Designing a nanobody against a DUF192 domain-containing protein

This site on a DUF192 domain-containing protein from Bacillales poses a mixed chemical problem. Aromatic and sulfur-containing side chains lie among charged residues and backbone polar groups. A binder has to cover the nonpolar surface while compensating any polar group that it takes away from water.

Target sequence: MNSLIRTIPYSIELADSFFKRLRGLMFRKVELKEEGLWIIPCNSIHMCFMNFSIDAVFLSKEGRIVRMVEDLKPWRFVKPIKNAYSVIELPSGTIKRHDLKIGEIIKI

Starting nanobody (VHH) sequence: EVQLVESGGGLVKPGGSLRLSCAASGFTFSSYLMAWFRQAPGKEREFVSAITTSGSPGTADSVKGRFTISRDNAKNSLYLQMNSLRAEDTAVYYCAAARYFSRYFPFEDNFEYWGQGTLVTVSS

In silico complex, binder last:
């Protein structure tokens, strides 16, 4: 199977500093709209104090999708994922709309 | 020395109420996010409710509408008002504190201080 390279047509912000990784979208009231947040390094997230659902796409160091969580609701938890190196937080419904699949490479 | 001391647990009949307290000392209470966890016999510890430094609460779906978290920064105290208690609420309840709360870190690992727990038993 050839690795499909996927580009998501959204504005993706990189969160690679301490404060960006600390907070993310916590307390934000307005849902994501054609935008996202890419957190590096990261292999676990939780949704405490989130005000909206998101799609979460976990990537390996090579940028390959290793886990996806659709419509991750506030106050839910994703335990550490052994092979995940980063996560992209996207508008809820993005995984389905763009038919993302495990093993595909996300180009940002 | 940092201490978190829970109190207010006990035996209560189904449908009853209890108010848990957590007295904090040894740190700047107003700067910490506070939470209640519980652990039933033979089960993993689970999140119950949390409250930010500014008083914004969040509560697990299983107890939403029945349990209310609050804090009094002047008294260095955290509270859990537990109403409409059910047998499945039987557990040891723990108070916990986090100064640097990150969404991108395992949830329970955010909490650096933990109390010893108070037992709540809901039985006929």

All structures and binding effects described here are computed predictions, not experimental measurements. Residues are numbered sequentially along each chain, without an antibody numbering scheme. Each candidate is made from and compared with the baseline, the best design so far, which is initially the starting nanobody.

Candidate 1. S102Y and R103G, both in CDR3, together rank far worse. In the baseline, S102 lies against target L22 and hydrogen-bonds to target R21 and H46. R103 pairs its backbone with those of target L22 and H46 and forms a salt bridge with target E89. The mutant cannot be placed reliably. Crowding by tyrosine and loss of the arginine are both plausible causes, and neither mutation is kept.

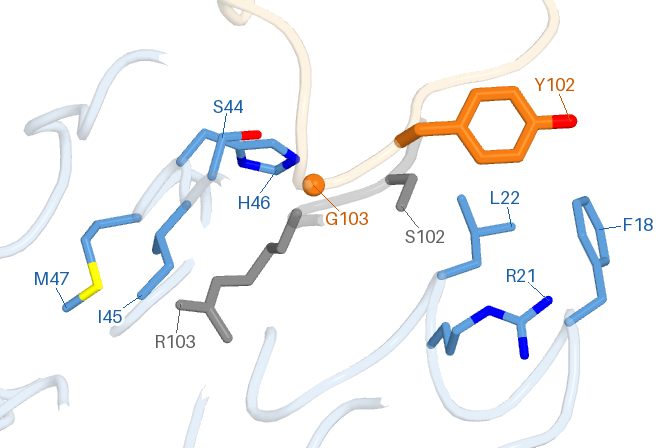
S102Y and R103G near target R21, L22 and H46, with old side chains in gray, new ones in orange and target residues in blue. Each close-up shows one of several predicted models, with close polar atoms joined by dashes; the discussion ignores those that don't recur across predictions.

Candidate 2. L33E in CDR1 with S56P in CDR2 is predicted to be neutral. Position 33 trades a nonpolar contact with target F49 for a salt bridge with target R23, while position 56 only grazes F49 either way. Elsewhere, the salt bridge from binder E44 to target K79 disappears. Gains and losses may cancel, and the baseline stands.

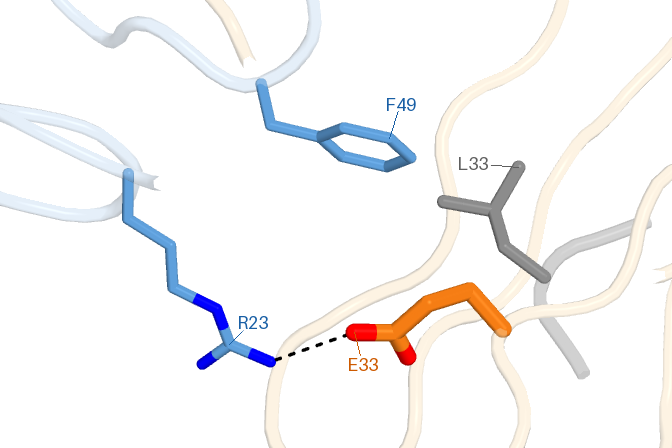
L33E beside target R23 and F49.

Candidate 3. With A50Y in CDR2, predicted affinity falls sharply. The alanine methyl group fits against target F49 and W75, whereas the tyrosine variant yields no dependable model of the complex. There is probably too little room for another ring beside these aromatic side chains. A50 stays.

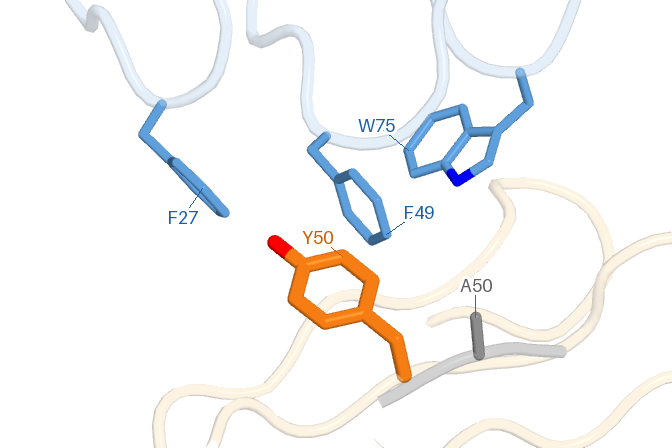
A50Y with target F27, F49 and W75.

Candidate 4. F105K in CDR3 ranks better and becomes the baseline. Both side chains make only glancing contact with target S44 and H46, although neighbouring binder Y104 gains a contact with target L22. The direct contacts do not explain the gain. One possibility is that lysine suits a position left largely in water better than a hydrophobic ring does.

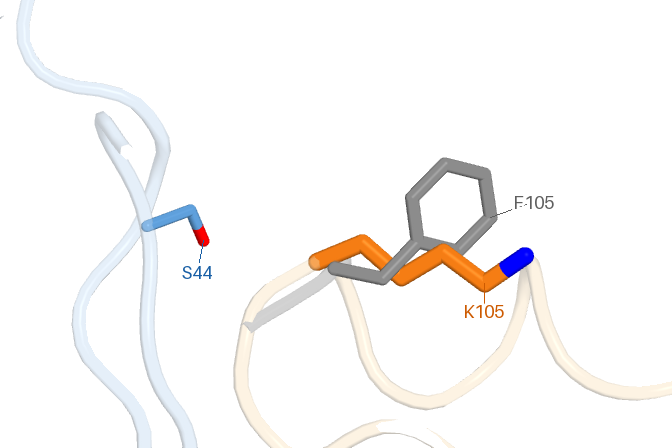
F105K next to target S44.

Candidate 5. L33Y in CDR1 leaves predicted affinity about the same. Tyrosine keeps leucine's contact with target F49 and also reaches target F27, while binder A50 gains contact with target W75. A ring is a reasonable match for this aromatic patch, but the added contact brings no clear advantage here. The baseline keeps L33.

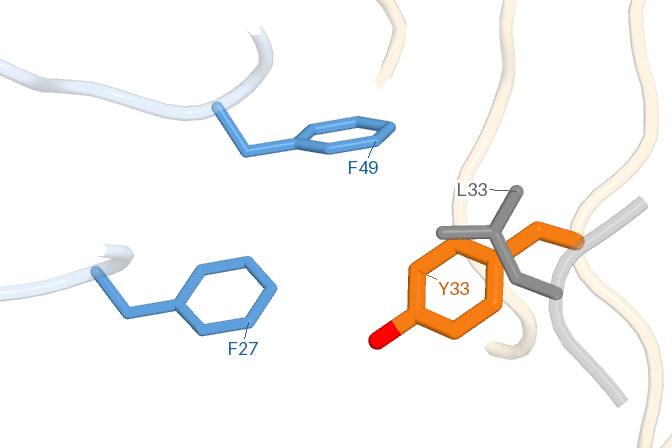
L33Y alongside target F27 and F49.

Candidate 6. G58Y in CDR2 is predicted to be deleterious. Glycine scarcely reaches target F49 and W75, while tyosine rests against both, so the contacts alone do not account for the result. The ring may impose strain, or the backbone here may need glycine's conformational freedom. G58 is retained.

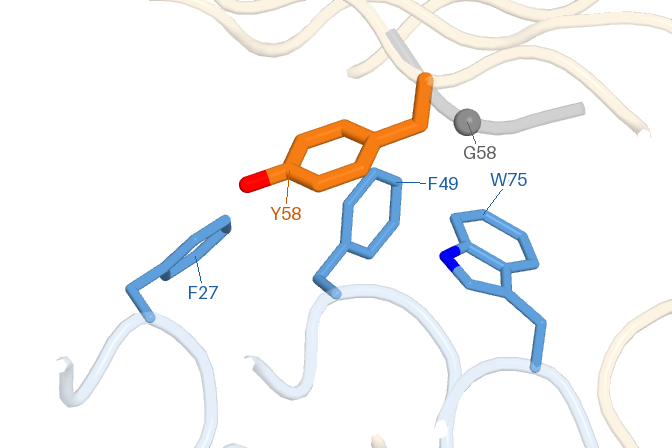
G58Y near target F27, F49 and W75.

Candidate 7. Combining P57W in CDR2 with Y104G in CDR3 makes the design far less likely to bind, by the model. P57 only brushes target F49. Y104, however, sits among target R21, L22, G24, I39, C42 and I45 and hydrogen-bonds to target E89. No trustworthy placement emerges for the mutant. Removing the tyrosine is the likelier cause, though this pair cannot separate the effects, and both mutations are dropped.

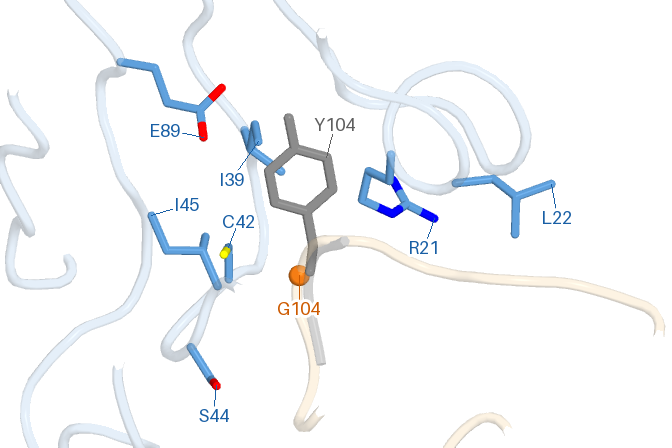
Y104G amid target R21, L22, I39, C42, I45 and E89.

Candidate 8. K105T in CDR3 ranks worse. Threonine, like lysine, hardly engages target S44 and H46, so the contacts offer no explanation. Since lysine outranks both phenylalanine and threonine, its charge or flexibility may matter beyond the simple removal of a ring. K105 stays.

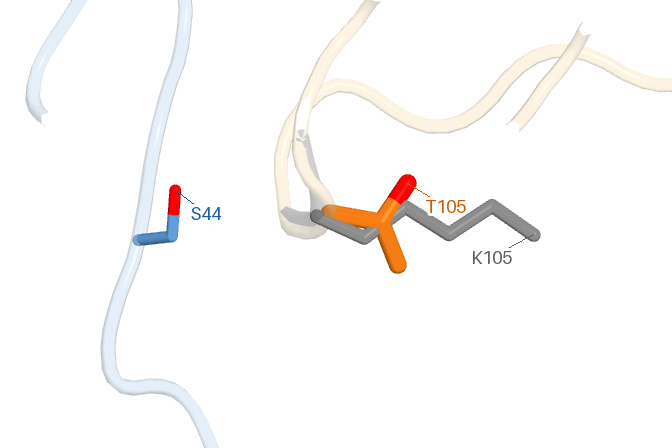
K105T beside target S44.

Candidate 9. R103G with Y104H, both in CDR3, is predicted to be strongly deleterious. In the baseline, both residues engage target E89, arginine through a salt bridge and tyrosine through a hydrogen bond. Glycine has no side chain to offer, and histidine is shorter than tyrosine. The pair may therefore leave that carboxylate poorly partnered, although the mutant complex is too uncertain to inspect. The baseline is unchanged.

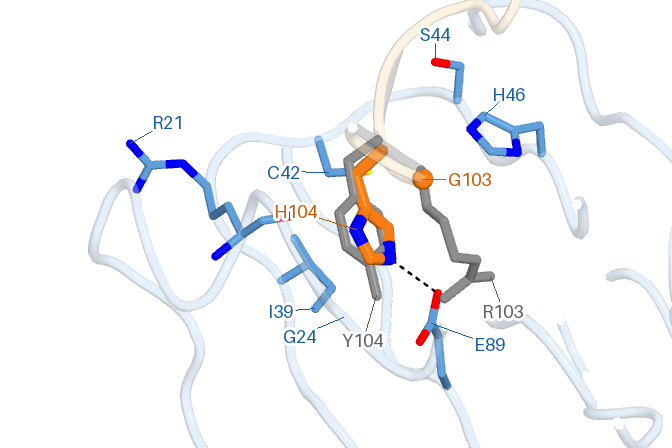
R103G and Y104H with target R21, I39, C42, H46 and E89.

Candidate 10. R103W alone in CDR3 ranks far worse and is set aside. Arginine lies along target M26, H46 and M50, hydrogen-bonds to the H46 backbone and pairs its charge with target E89. With tryptophan, the model finds no convincing arrangement. Bulk is apparently no substitute for a flexible chain ending in a positively charged hydrogen-bond donor.

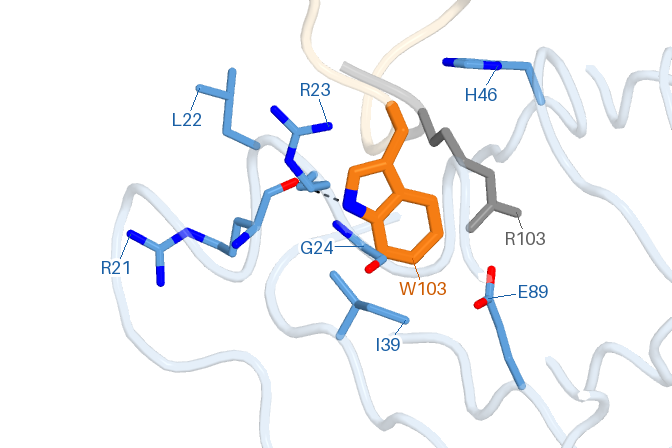
R103W among target R21, L22, G24, H46 and E89.

Candidate 11. Predicted affinity falls with S102N in CDR3. Asparagine preserves serine's contact with target L22 and its backbone hydrogen bond to target H46, and binder R103 even gains contact with target R23. No lost interaction explains the decline. A small side chain may simply fit this stretch of loop best, and S102 remains.

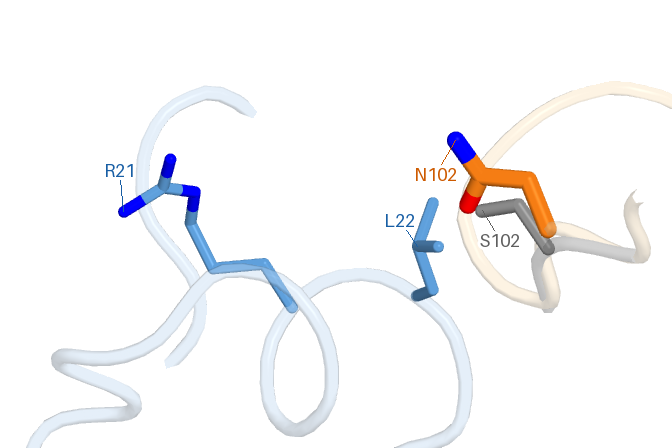
S102N near target R21 and L22.

Candidate 12. T52S and S56E, both in CDR2, together raise predicted affinity and enter the baseline. Serine lacks threonine's methyl group but maintains the contacts with target F27 and F49. Position 56 goes from skimming F49 to lying against F27. Either relief of crowding or the new contact could help, and this candidate cannot distinguish them.

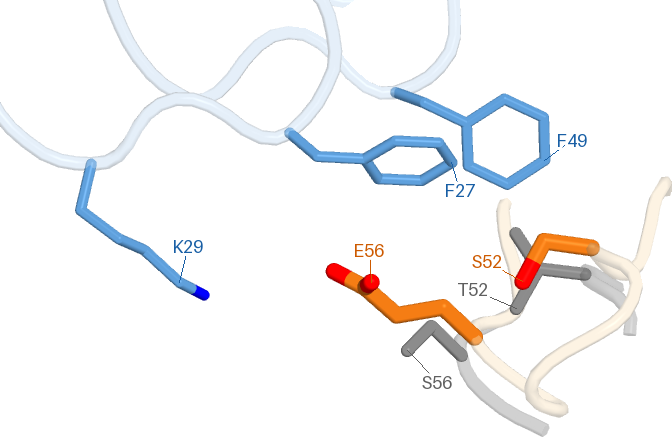
T52S and S56E with target F27, K29 and F49.

Candidate 13. L33Y in CDR1, now on the baseline carrying S52 and E56, ranks better and is carried forward. Tyrosine again adds target F27 to the contact with F49, while binder A50 shifts from target F49 to W75. The same mutation is neutral in candidate 5, so its value appears to depend on CDR2. Binder positions 33 and 52 touch the same target rings, and the smaller serine may let tyrosine settle more comfortably.

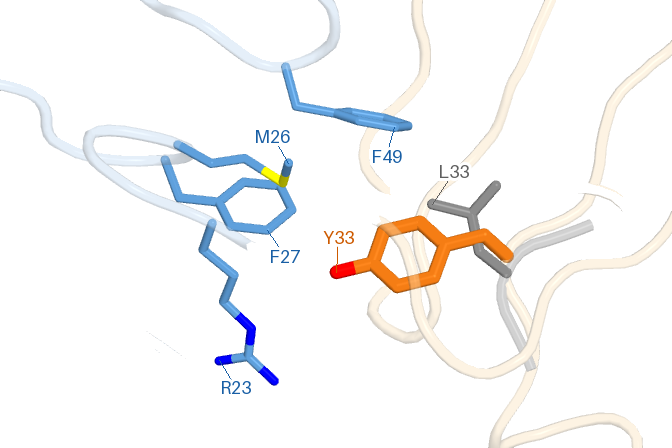
L33Y near target R23, M26, F27 and F49.

Candidate 14. The CDR2 reversion E56S ranks about the same, so the baseline keeps E56. Serine gives up the contact with target F27 and returns to the fringe of target F49 at no evident cost. This points to T52S as the useful part of candidate 12, with the caveat that binder Y33 now also covers F27 and could mask the loss.

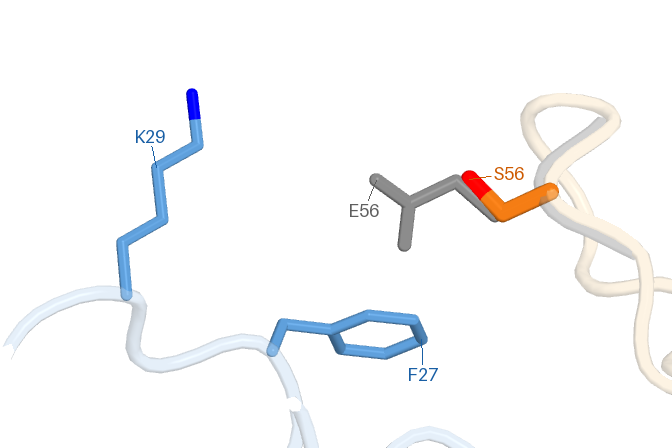
E56S beside target F27 and K29.

Candidate 15. A50S in CDR2 is less likely to bind, by the model, and is not kept. Both residues touch target W75, but serine brings a hydroxyl into a largely nonpolar setting, where shedding water probably costs more than it returns. Together with A50Y, this suggests that the position needs to be both small and nonpolar.

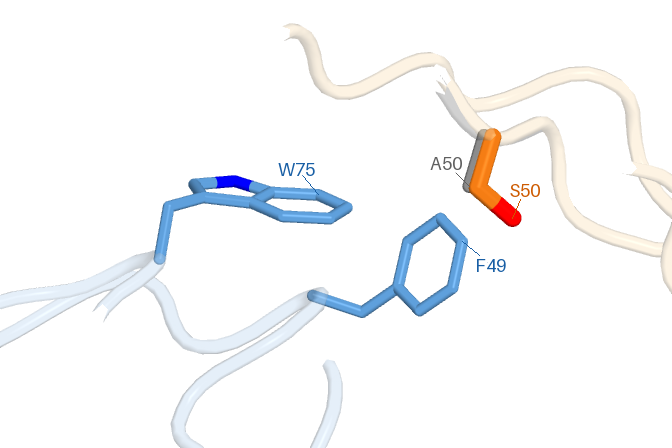
A50S with target F49 and W75.

Candidate 16. P106H in CDR3 is predicted to be neutral. Proline contacts target S44 and P80, while histidine keeps only P80. Neither proline's rigidity nor its contact with S44 seems essential, but the exchange offers no gain, and P106 stays.

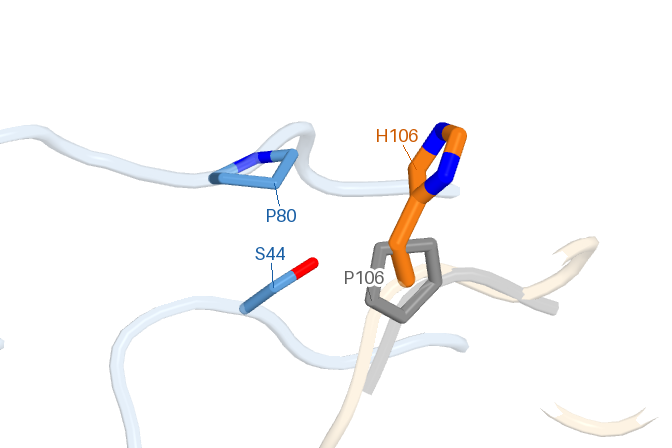
P106H near target S44 and P80.

Candidate 17. With E56S in CDR2 and F107P in CDR3, predicted affinity rises, and both join the baseline. Position 56 again releases target F27. Proline retains phenylalanine's contacts with target H46 and F77 but loses C48, which binder framework residue F47 picks up. Binder A50 regains target F49, and binder K105 loses a backbone hydrogen bond to target S44. Because E56S alone is neutral on the same baseline, F107P probably supplies the gain, perhaps by holding the loop in a suitable shape.

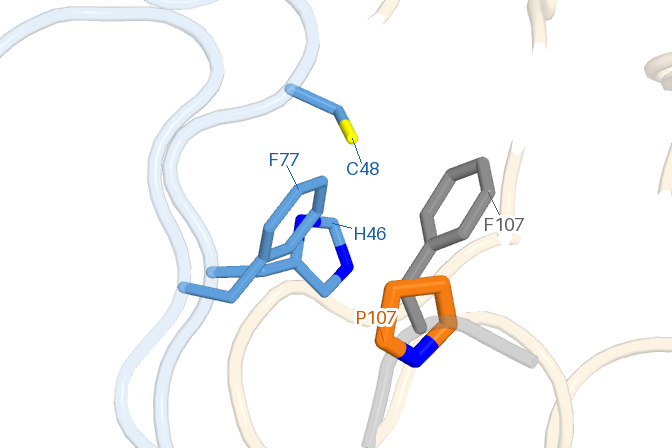
F107P alongside target H46, C48 and F77.

Candidate 18. Y104Q in CDR3 ranks far worse. Glutamine still touches target R21, I39 and C42 and finds a hydrogen bond to the backbone of target P41. It loses the contacts with target L22, G24, I45 and E89, including the hydrogen bond to E89, and contacts shift elsewhere in the interface. A flexible amide apparently cannot both fill this space and reach the carboxylate as tyrosine does. Y104 stays.

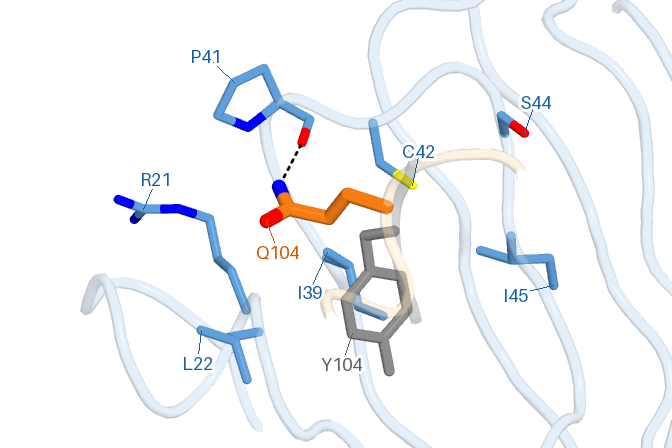
Y104Q amid target R21, L22, I39, P41, C42 and I45.

The best design overall is candidate 17, which has a confidently modelled interface and ranks far better than the start. It carries L33Y, T52S, F105K and F107P, with position 56 back at its original serine.

Final sequence: EVQLVESGGGLVKPGGSLRLSCAASGFTFSSYYMAWFRQAPGKEREFVSAISTSGSPGTADSVKGRFTISRDNAKNSLYLQMNSLRAEDTAVYYCAAARYFSRYKPPEDNFEYWGQGTLVTVSS

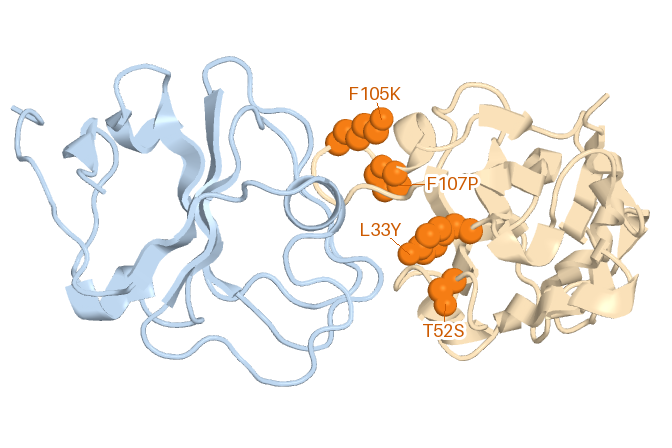
The whole final complex, with the target in pale blue, the binder in pale orange and side chains that differ from the start as orange spheres.

For this target, the predictions favor a CDR3 built around R103 and Y104, which combine extensive packing with polar bonds to target E89. Every candidate that replaces either ranks far worse. Next to them, a small serine is preferred at 102, where the loop's backbone hydrogen-bonds to target H46. Binder Y100 and F101 add aromatic contacts, and framework F47 and D61 meet the target's W75 to F77 segment, though these binder positions are not varied. Lysine is favored at the peripheral position 105 and probably proline at 107, while 106 accepts proline or histidine.

Against the target's aromatic patch of F27, F49 and W75, the predictions favor tyrosine at binder position 33 together with small CDR2 residues: alanine at 50, serine at 52 and glycine at 58. Position 56 appears tolerant. The changes to avoid are bulk at 50 or 58, a hydroxyl at 50, a larger residue at 102 and, above all, loss of the arginine and tyrosine that partner target E89.